# Side-chain changes at the interface of a minibinder and an ArsR-family regulator

The surface that the binder covers on its target, a bacterial transcriptional regulator of the ArsR family, is largely helical. Phenylalanines and glutamates line one part of it, while another mixes arginines with a histidine, an isoleucine and a threonine.

Target sequence: MTKKTESLSMDTLFELAEFFKFFGDTTRIRIIQILLDGEISVNEIAEKLQLEQSVVSHQLRILRTANLVKPRRVGRQIFYSQDDEHIGLIFRTGLSHILHKKEGV

Starting design, an 88-residue minibinder: SVEERLFRAMRRLFREGRSRNAALRELARILRRLIRENPGNLFLRYAYRLVRIALEDDDDDDFEDILRAIIDIKGIDYEDFYRRYLAQ

Predicted starting complex, target first:
Amino acid sequence: MTKKTESLSMDTLFELAEFFKFFGDTTRIRIIQILLDGEISVNEIAEKLQLEQSVVSHQLRILRTANLVKPRRVGRQIFYSQDDEHIGLIFRTGLSHILHKKEGV
Amino acid sequence: SVEERLFRAMRRLFREGRSRNAALRELARILRRLIRENPGNLFLRYAYRLVRIALEDDDDDDFEDILRAIIDIKGIDYEDFYRRYLAQ
């Protein structure tokens, strides 16, 4: 919204720019896509992506640092989900835009 | 630059051979100082949060794995960082 955008501080705009950079990695986007379907363990993410657990854990730590995902510890296992509903909304909106451009409009 | 000061500190800690958590605790102290000196620097705040999360988790990764994550947050190629700062 134009009025709300004009009231935003430069500090907030800088933080928003950094926030979007965390989406700008193929492995992180693939993880976020998996998390749209609900909570899932590190081991299962690694299996679905055919990646080593260390690679998945590395990316999840980055996503957690950025508040894009949240952990839930159950004994020795860690499960991850999107931090809140905005993460999925951002993913789907971005994807919708990309698919719209591919239709040649 | 403050980022180069951080990277040189990371090199020093990497070369010293401390345990994972001892190196991370010292890196957290260095980051707190750098943040006080540069309060608007978002990269330093993300790096600090990442180090704190790594200390909470006590998982099986090592100090270099945490350095890799910090460099990834900055958007720098880790192999270039390794050659420039960590290689002897």

At the outset, the binder's third helix reaches from target F14 and E15, across T65, to R64 and R73. The acidic loop that follows pairs with target R61, and the fourth helix meets target F22, H58, R61 and I62. Each step alters the running best, initially the starting design, and is judged against it. All structures and outcomes come from computed predictions of the interface, not from measurement.

## The third and fourth helices

Step 1, L50→I/D72→G, scores far below the running best. Binder L50 originally rests against target R61 and T65, while binder D72 hydrogen-bonds to target H58 and touches I62. Glycine removes that side chain and may loosen the helix, but the variant cannot be placed reliably, and either change could be responsible.

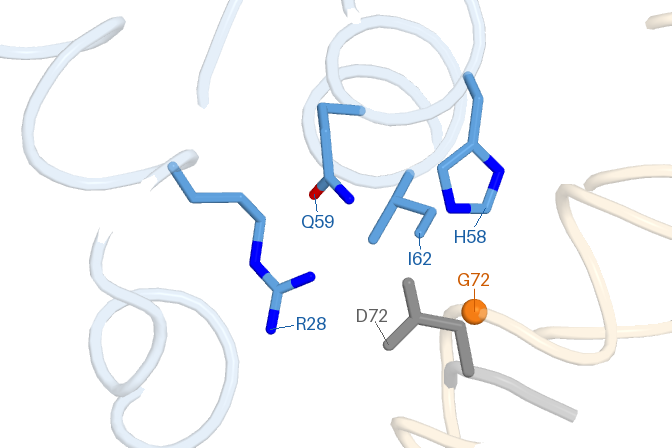
Binder D72→G near target R28, H58, Q59 and I62, with the old side chain in gray, the new one in orange and target residues in blue. Dashes in these pictures mark polar contacts in a single prediction; the text goes by what most predictions agree on, which may be fewer bonds.

Step 2, L50→P/D57→E, brings a large predicted loss. Binder D57 starts with salt bridges to target R64 and R73, and the variant has no dependable arrangement to compare. Glutamate preserves the charge, so a helix-breaking proline is the likelier cause, though it is not tested alone.

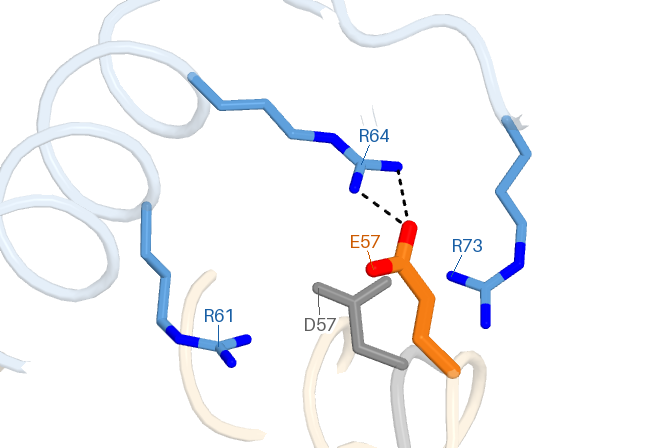
Binder D57→E beside target R61, R64 and R73.

In step 3, Y46→A/I53→M is strongly disfavored by the calculation. Binder Y46 lies against target F22 and T65, and binder I53 against target R64 and T65. Removing the ring while introducing a more flexible side chain plausibly undermines this packing, and the binder's placement becomes uncertain.

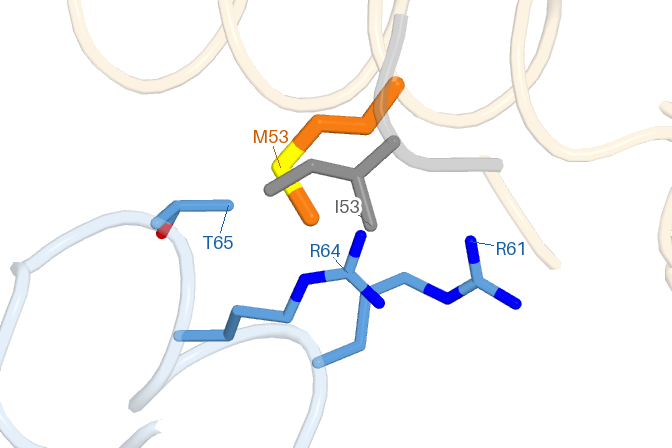
Binder I53→M with target R61, R64 and T65.

Step 4, E56→Q/R68→L, is predicted to be neutral and is not kept. Binder Q56 gives up the salt bridge that E56 makes to target R64, and binder position 68 only grazes target H58 with either residue. Binder D59 also loses its bridge to target R61, while binder R20 no longer sits near that like charge. These effects may be small or may cancel.

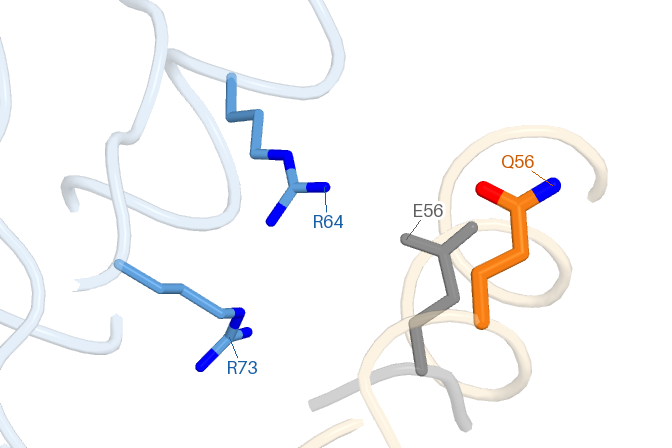
Binder E56→Q near target R64 and R73.

Y46→F/D65→P, in step 5, scores below the running best. Binder F46 retains the packing on target F22 and T65 and adds E18, while binder position 65 remains marginal to target H58. Salt bridges form from binder R45 and D57 to target E15 and R61, respectively, as binder E56 releases target R64. These contacts do not readily explain the loss, which may reflect the helical proline or the missing hydroxyl.

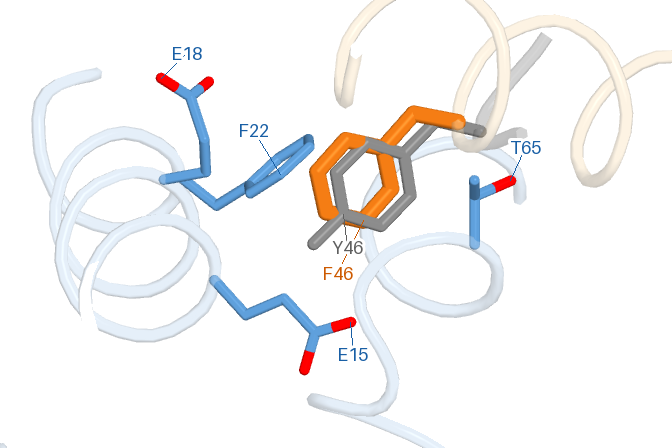
Binder Y46→F among target E15, E18, F22 and T65.

Step 6, R49→Y/D72→E, is predicted to be highly deleterious. Binder R49 normally hydrogen-bonds to target N67 and to the backbone of target R64 and T65, a network that tyrosine is unlikely to reproduce. The longer acid at binder position 72 may also fit target H58 poorly, but no trustworthy complex emerges to support either idea.

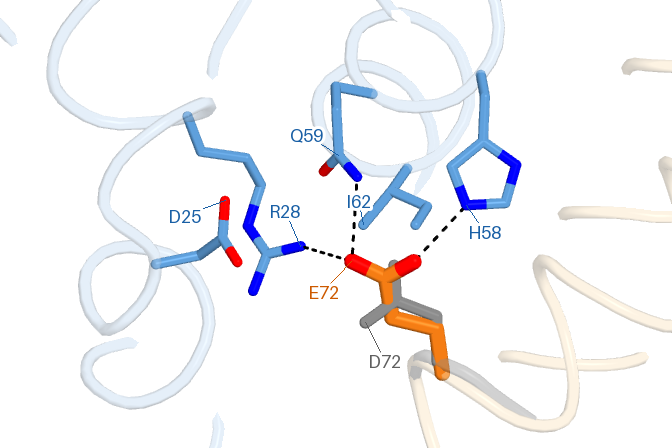
Binder D72→E near target D25, R28, H58, Q59 and I62.

Step 7, R49→K/R68→L, gives a predicted loss. Binder K49 still touches target T65 and bonds to N67, but the backbone hydrogen bonds disappear, as does the contact of binder L50 with target T65. Because R68→L also belongs to the neutral pair of step 4, suspicion falls on lysine, which lacks arginine's broad spread of hydrogen-bond donors.

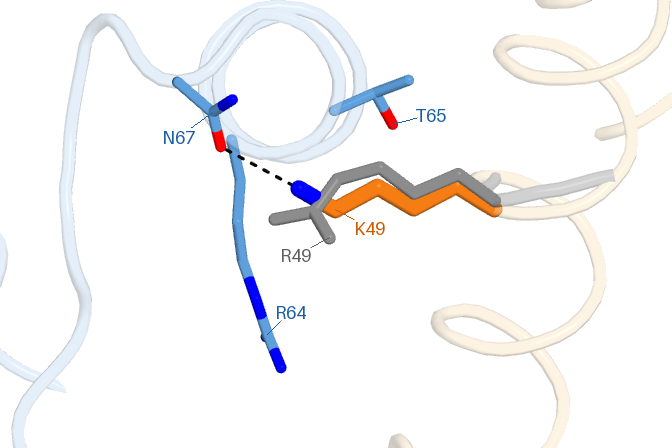
Binder R49→K beside target R64, T65 and N67.

Step 8, D57→E/A69→V, scores far above the starting design and becomes the running best. Whereas binder A69 scarcely reaches target H58 and I62, V69 packs against both and against R61. Binder E57 bridges to target R61 instead of R64 and R73, binder D72 adds packing on target H58, and binder L50 leaves target T65. Valine may fill a gap and glutamate may benefit from its reach, but their contributions cannot be separated.

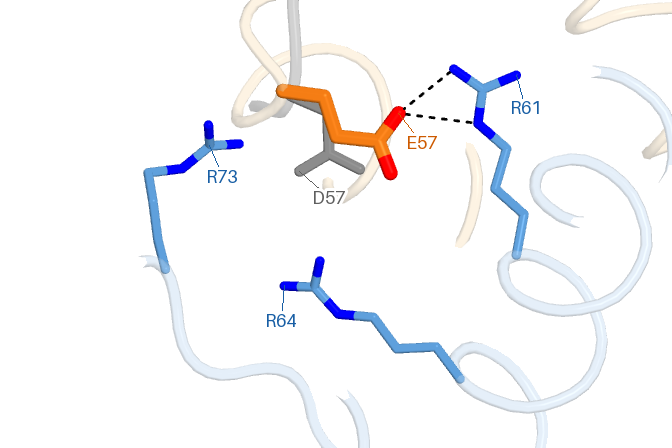
Binder D57→E with target arginines R61, R64 and R73.

## The acidic loop and its flanking helices

In step 9, the calculation strongly disfavors D61→E/D72→S. In the running best, binder D61 pairs with target R61, and binder D72 engages target H58 and I62. The variant's position is unresolved, so a poorer salt-bridge geometry and serine's lack of charge both remain possible causes.

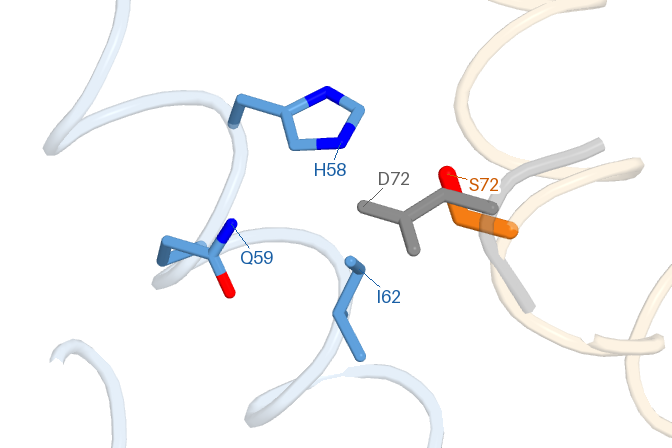
Binder D72→S near target H58, Q59 and I62.

Step 10, L42→A/V69→T, produces a large predicted loss. Binder L42 covers target F14, E15 and E18, and binder V69 sits against target H58, R61 and I62. Shrinking one hydrophobic side chain and making the other polar probably compromises packing at one or both sites, and no reliable docking remains.

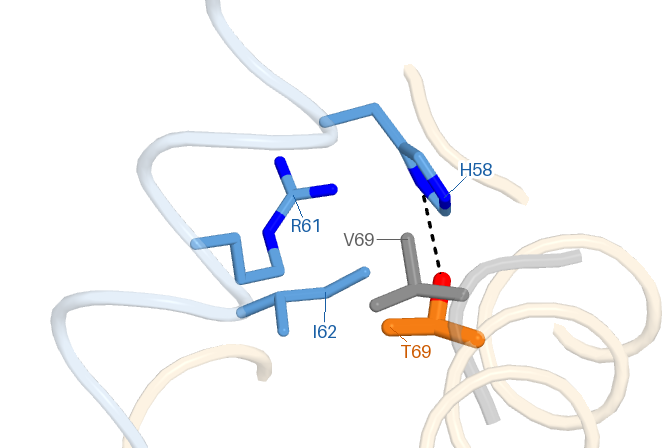
Binder V69→T beside target H58, R61 and I62.

Step 11, I53→Y/D59→Y, yields a predicted gain, and both changes are carried forward. Binder I53 by now touches only target R64, whereas Y53 also covers T65 and hydrogen-bonds to N67. Binder Y59 packs against target R61 in place of a salt bridge, which binder D60 now supplies. Binder E56 and E57 lose their bridges to target R64 and R61, respectively, and binder R20 is no longer close to target R61. The pair may work by laying aromatic rings along the long arginine side chains.

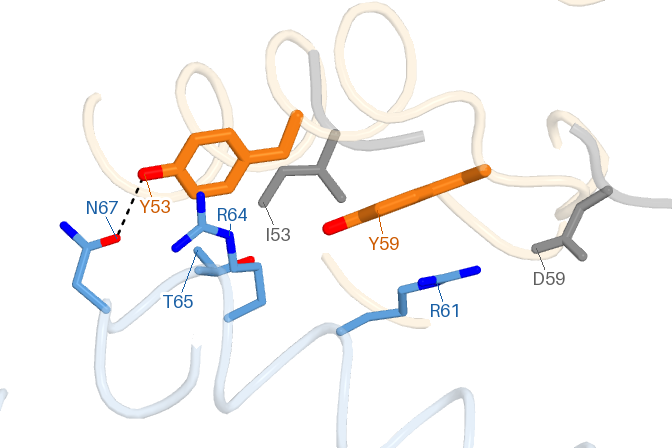
Binder I53→Y/D59→Y with target R61, R64, T65 and N67.

## The hydrophobic contacts and the interface edges

L50→Q/I73→Y, in step 12, falls far below the running best. Before the change, binder L50 touches target T65, and binder I73 nestles among target F22, I62 and T65. Added polarity or bulk may not suit this largely nonpolar region, although the predicted complex is too uncertain to show how.

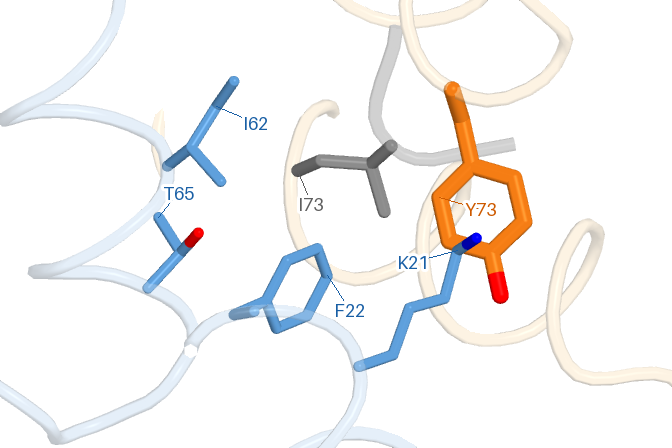
Binder I73→Y near target K21, F22, I62 and T65.

Step 13, E57→W/D72→Q, is predicted to be severely deleterious. Binder E57 at this stage bridges to target R64 and makes a backbone hydrogen bond with target R73, while binder D72 still bonds to target H58. No convincing placement survives, perhaps because two acids are withdrawn from a basic surface.

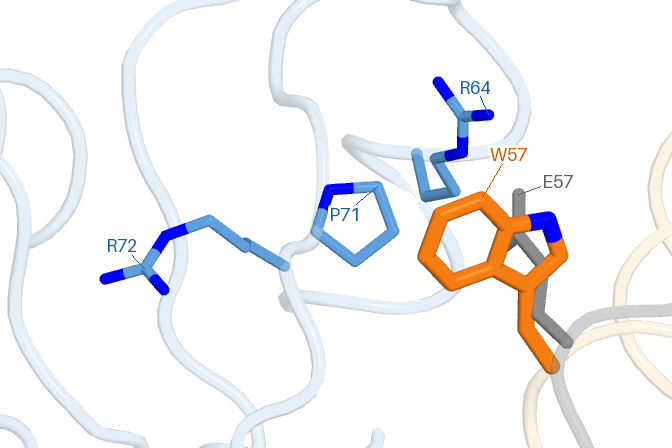
Binder E57→W, overlaid on the earlier design's pose, near target R64, P71 and R72.

Step 14, L42→F/D58→E, scores level with the running best, which stays unchanged. Binder F42 keeps leucine's contacts with target F14, E15 and E18 and extends to D11, while binder E58 loses the backbone hydrogen bond between D58 and target R73. The ring appears to be accommodated, though a gain at one site could mask a loss at the other.

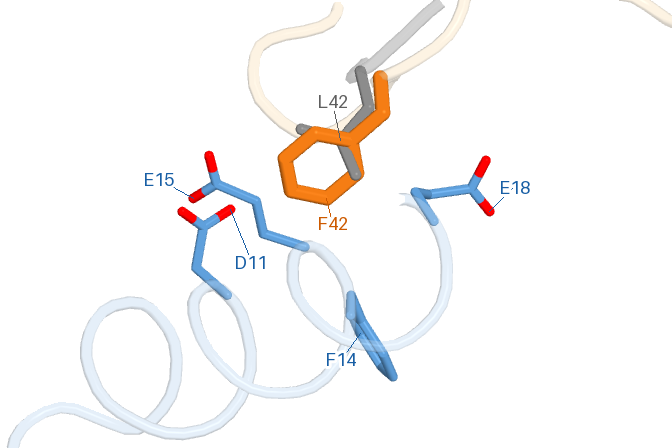
Binder L42→F against target D11, F14, E15 and E18.

In step 15, L42→M/Y53→T is heavily disfavored. Binder M42 merely brushes target E15, and binder T53 hardly reaches target R61 and R64, forfeiting tyrosine's packing and its bond to N67. Binder D60 loses its bridge to target R61, which binder R20 approaches again. New packing of binder L50 on target R61 and binder Y59 on target I78 apparently cannot compensate.

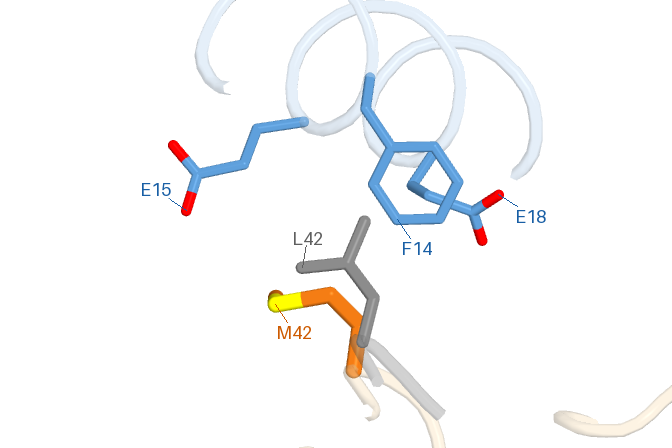
Binder L42→M beside target F14, E15 and E18.

Step 16, L50→Y/I73→F, results in a large predicted loss. Both changes put rings where aliphatic side chains meet target T65 and, for binder position 73, target F22 and I62. As phenylalanine is nonpolar, crowding is a reasonable inference there, but the variant cannot be positioned with confidence and neither change is isolated.

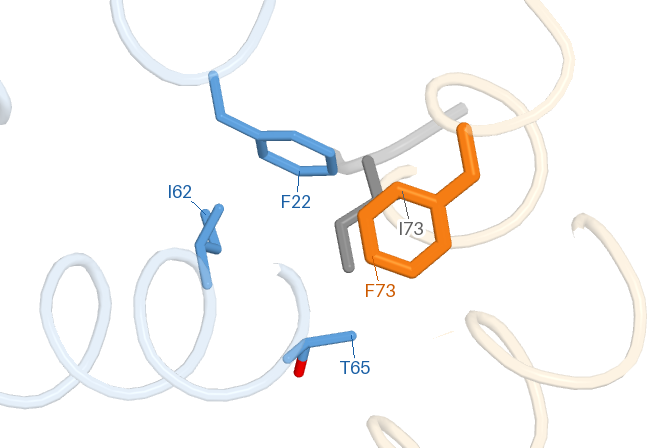
Binder I73→F among target F22, I62 and T65.

## The interface as a whole

The best design overall is that of step 11, which carries I53→Y/D57→E/D59→Y/A69→V and scores far above the start.

Final sequence: SVEERLFRAMRRLFREGRSRNAALRELARILRRLIRENPGNLFLRYAYRLVRYALEEDYDDDFEDILRVIIDIKGIDYEDFYRRYLAQ

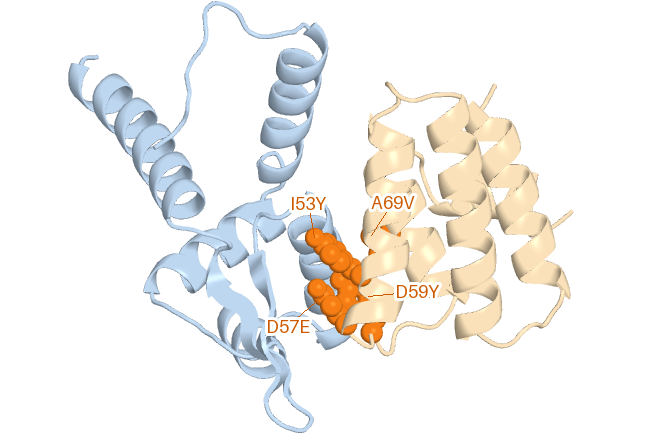
The whole final complex, with the target in pale blue, the binder in pale orange and the side chains that differ from the start as orange spheres.

The predictions favor close-fitting hydrophobic side chains on both binder helices. These are leucine, or perhaps phenylalanine, at binder position 42 against target F14, tyrosine at 46 and isoleucine at 73 against target F22, leucine at 50 against target T65, and valine at 69 beside target H58 and R61. The favored polar anchors are binder R49, bonded to the target backbone at T65, and binder D72, bonded to target H58. Around target R61 and R64, the calculation prefers a mixture of tyrosines, at binder positions 53 and 59, and acids, at 57, 60 and 61, while the salt bridge from binder E56 appears dispensable.

The predictions argue against prolines within the binder's helices, smaller side chains at 42, 46 and 53, threonine at 69, aromatic rings at 73, and the replacements tried for R49, L50 and D72. Because every step pairs two changes, each of these preferences is an inference from combinations.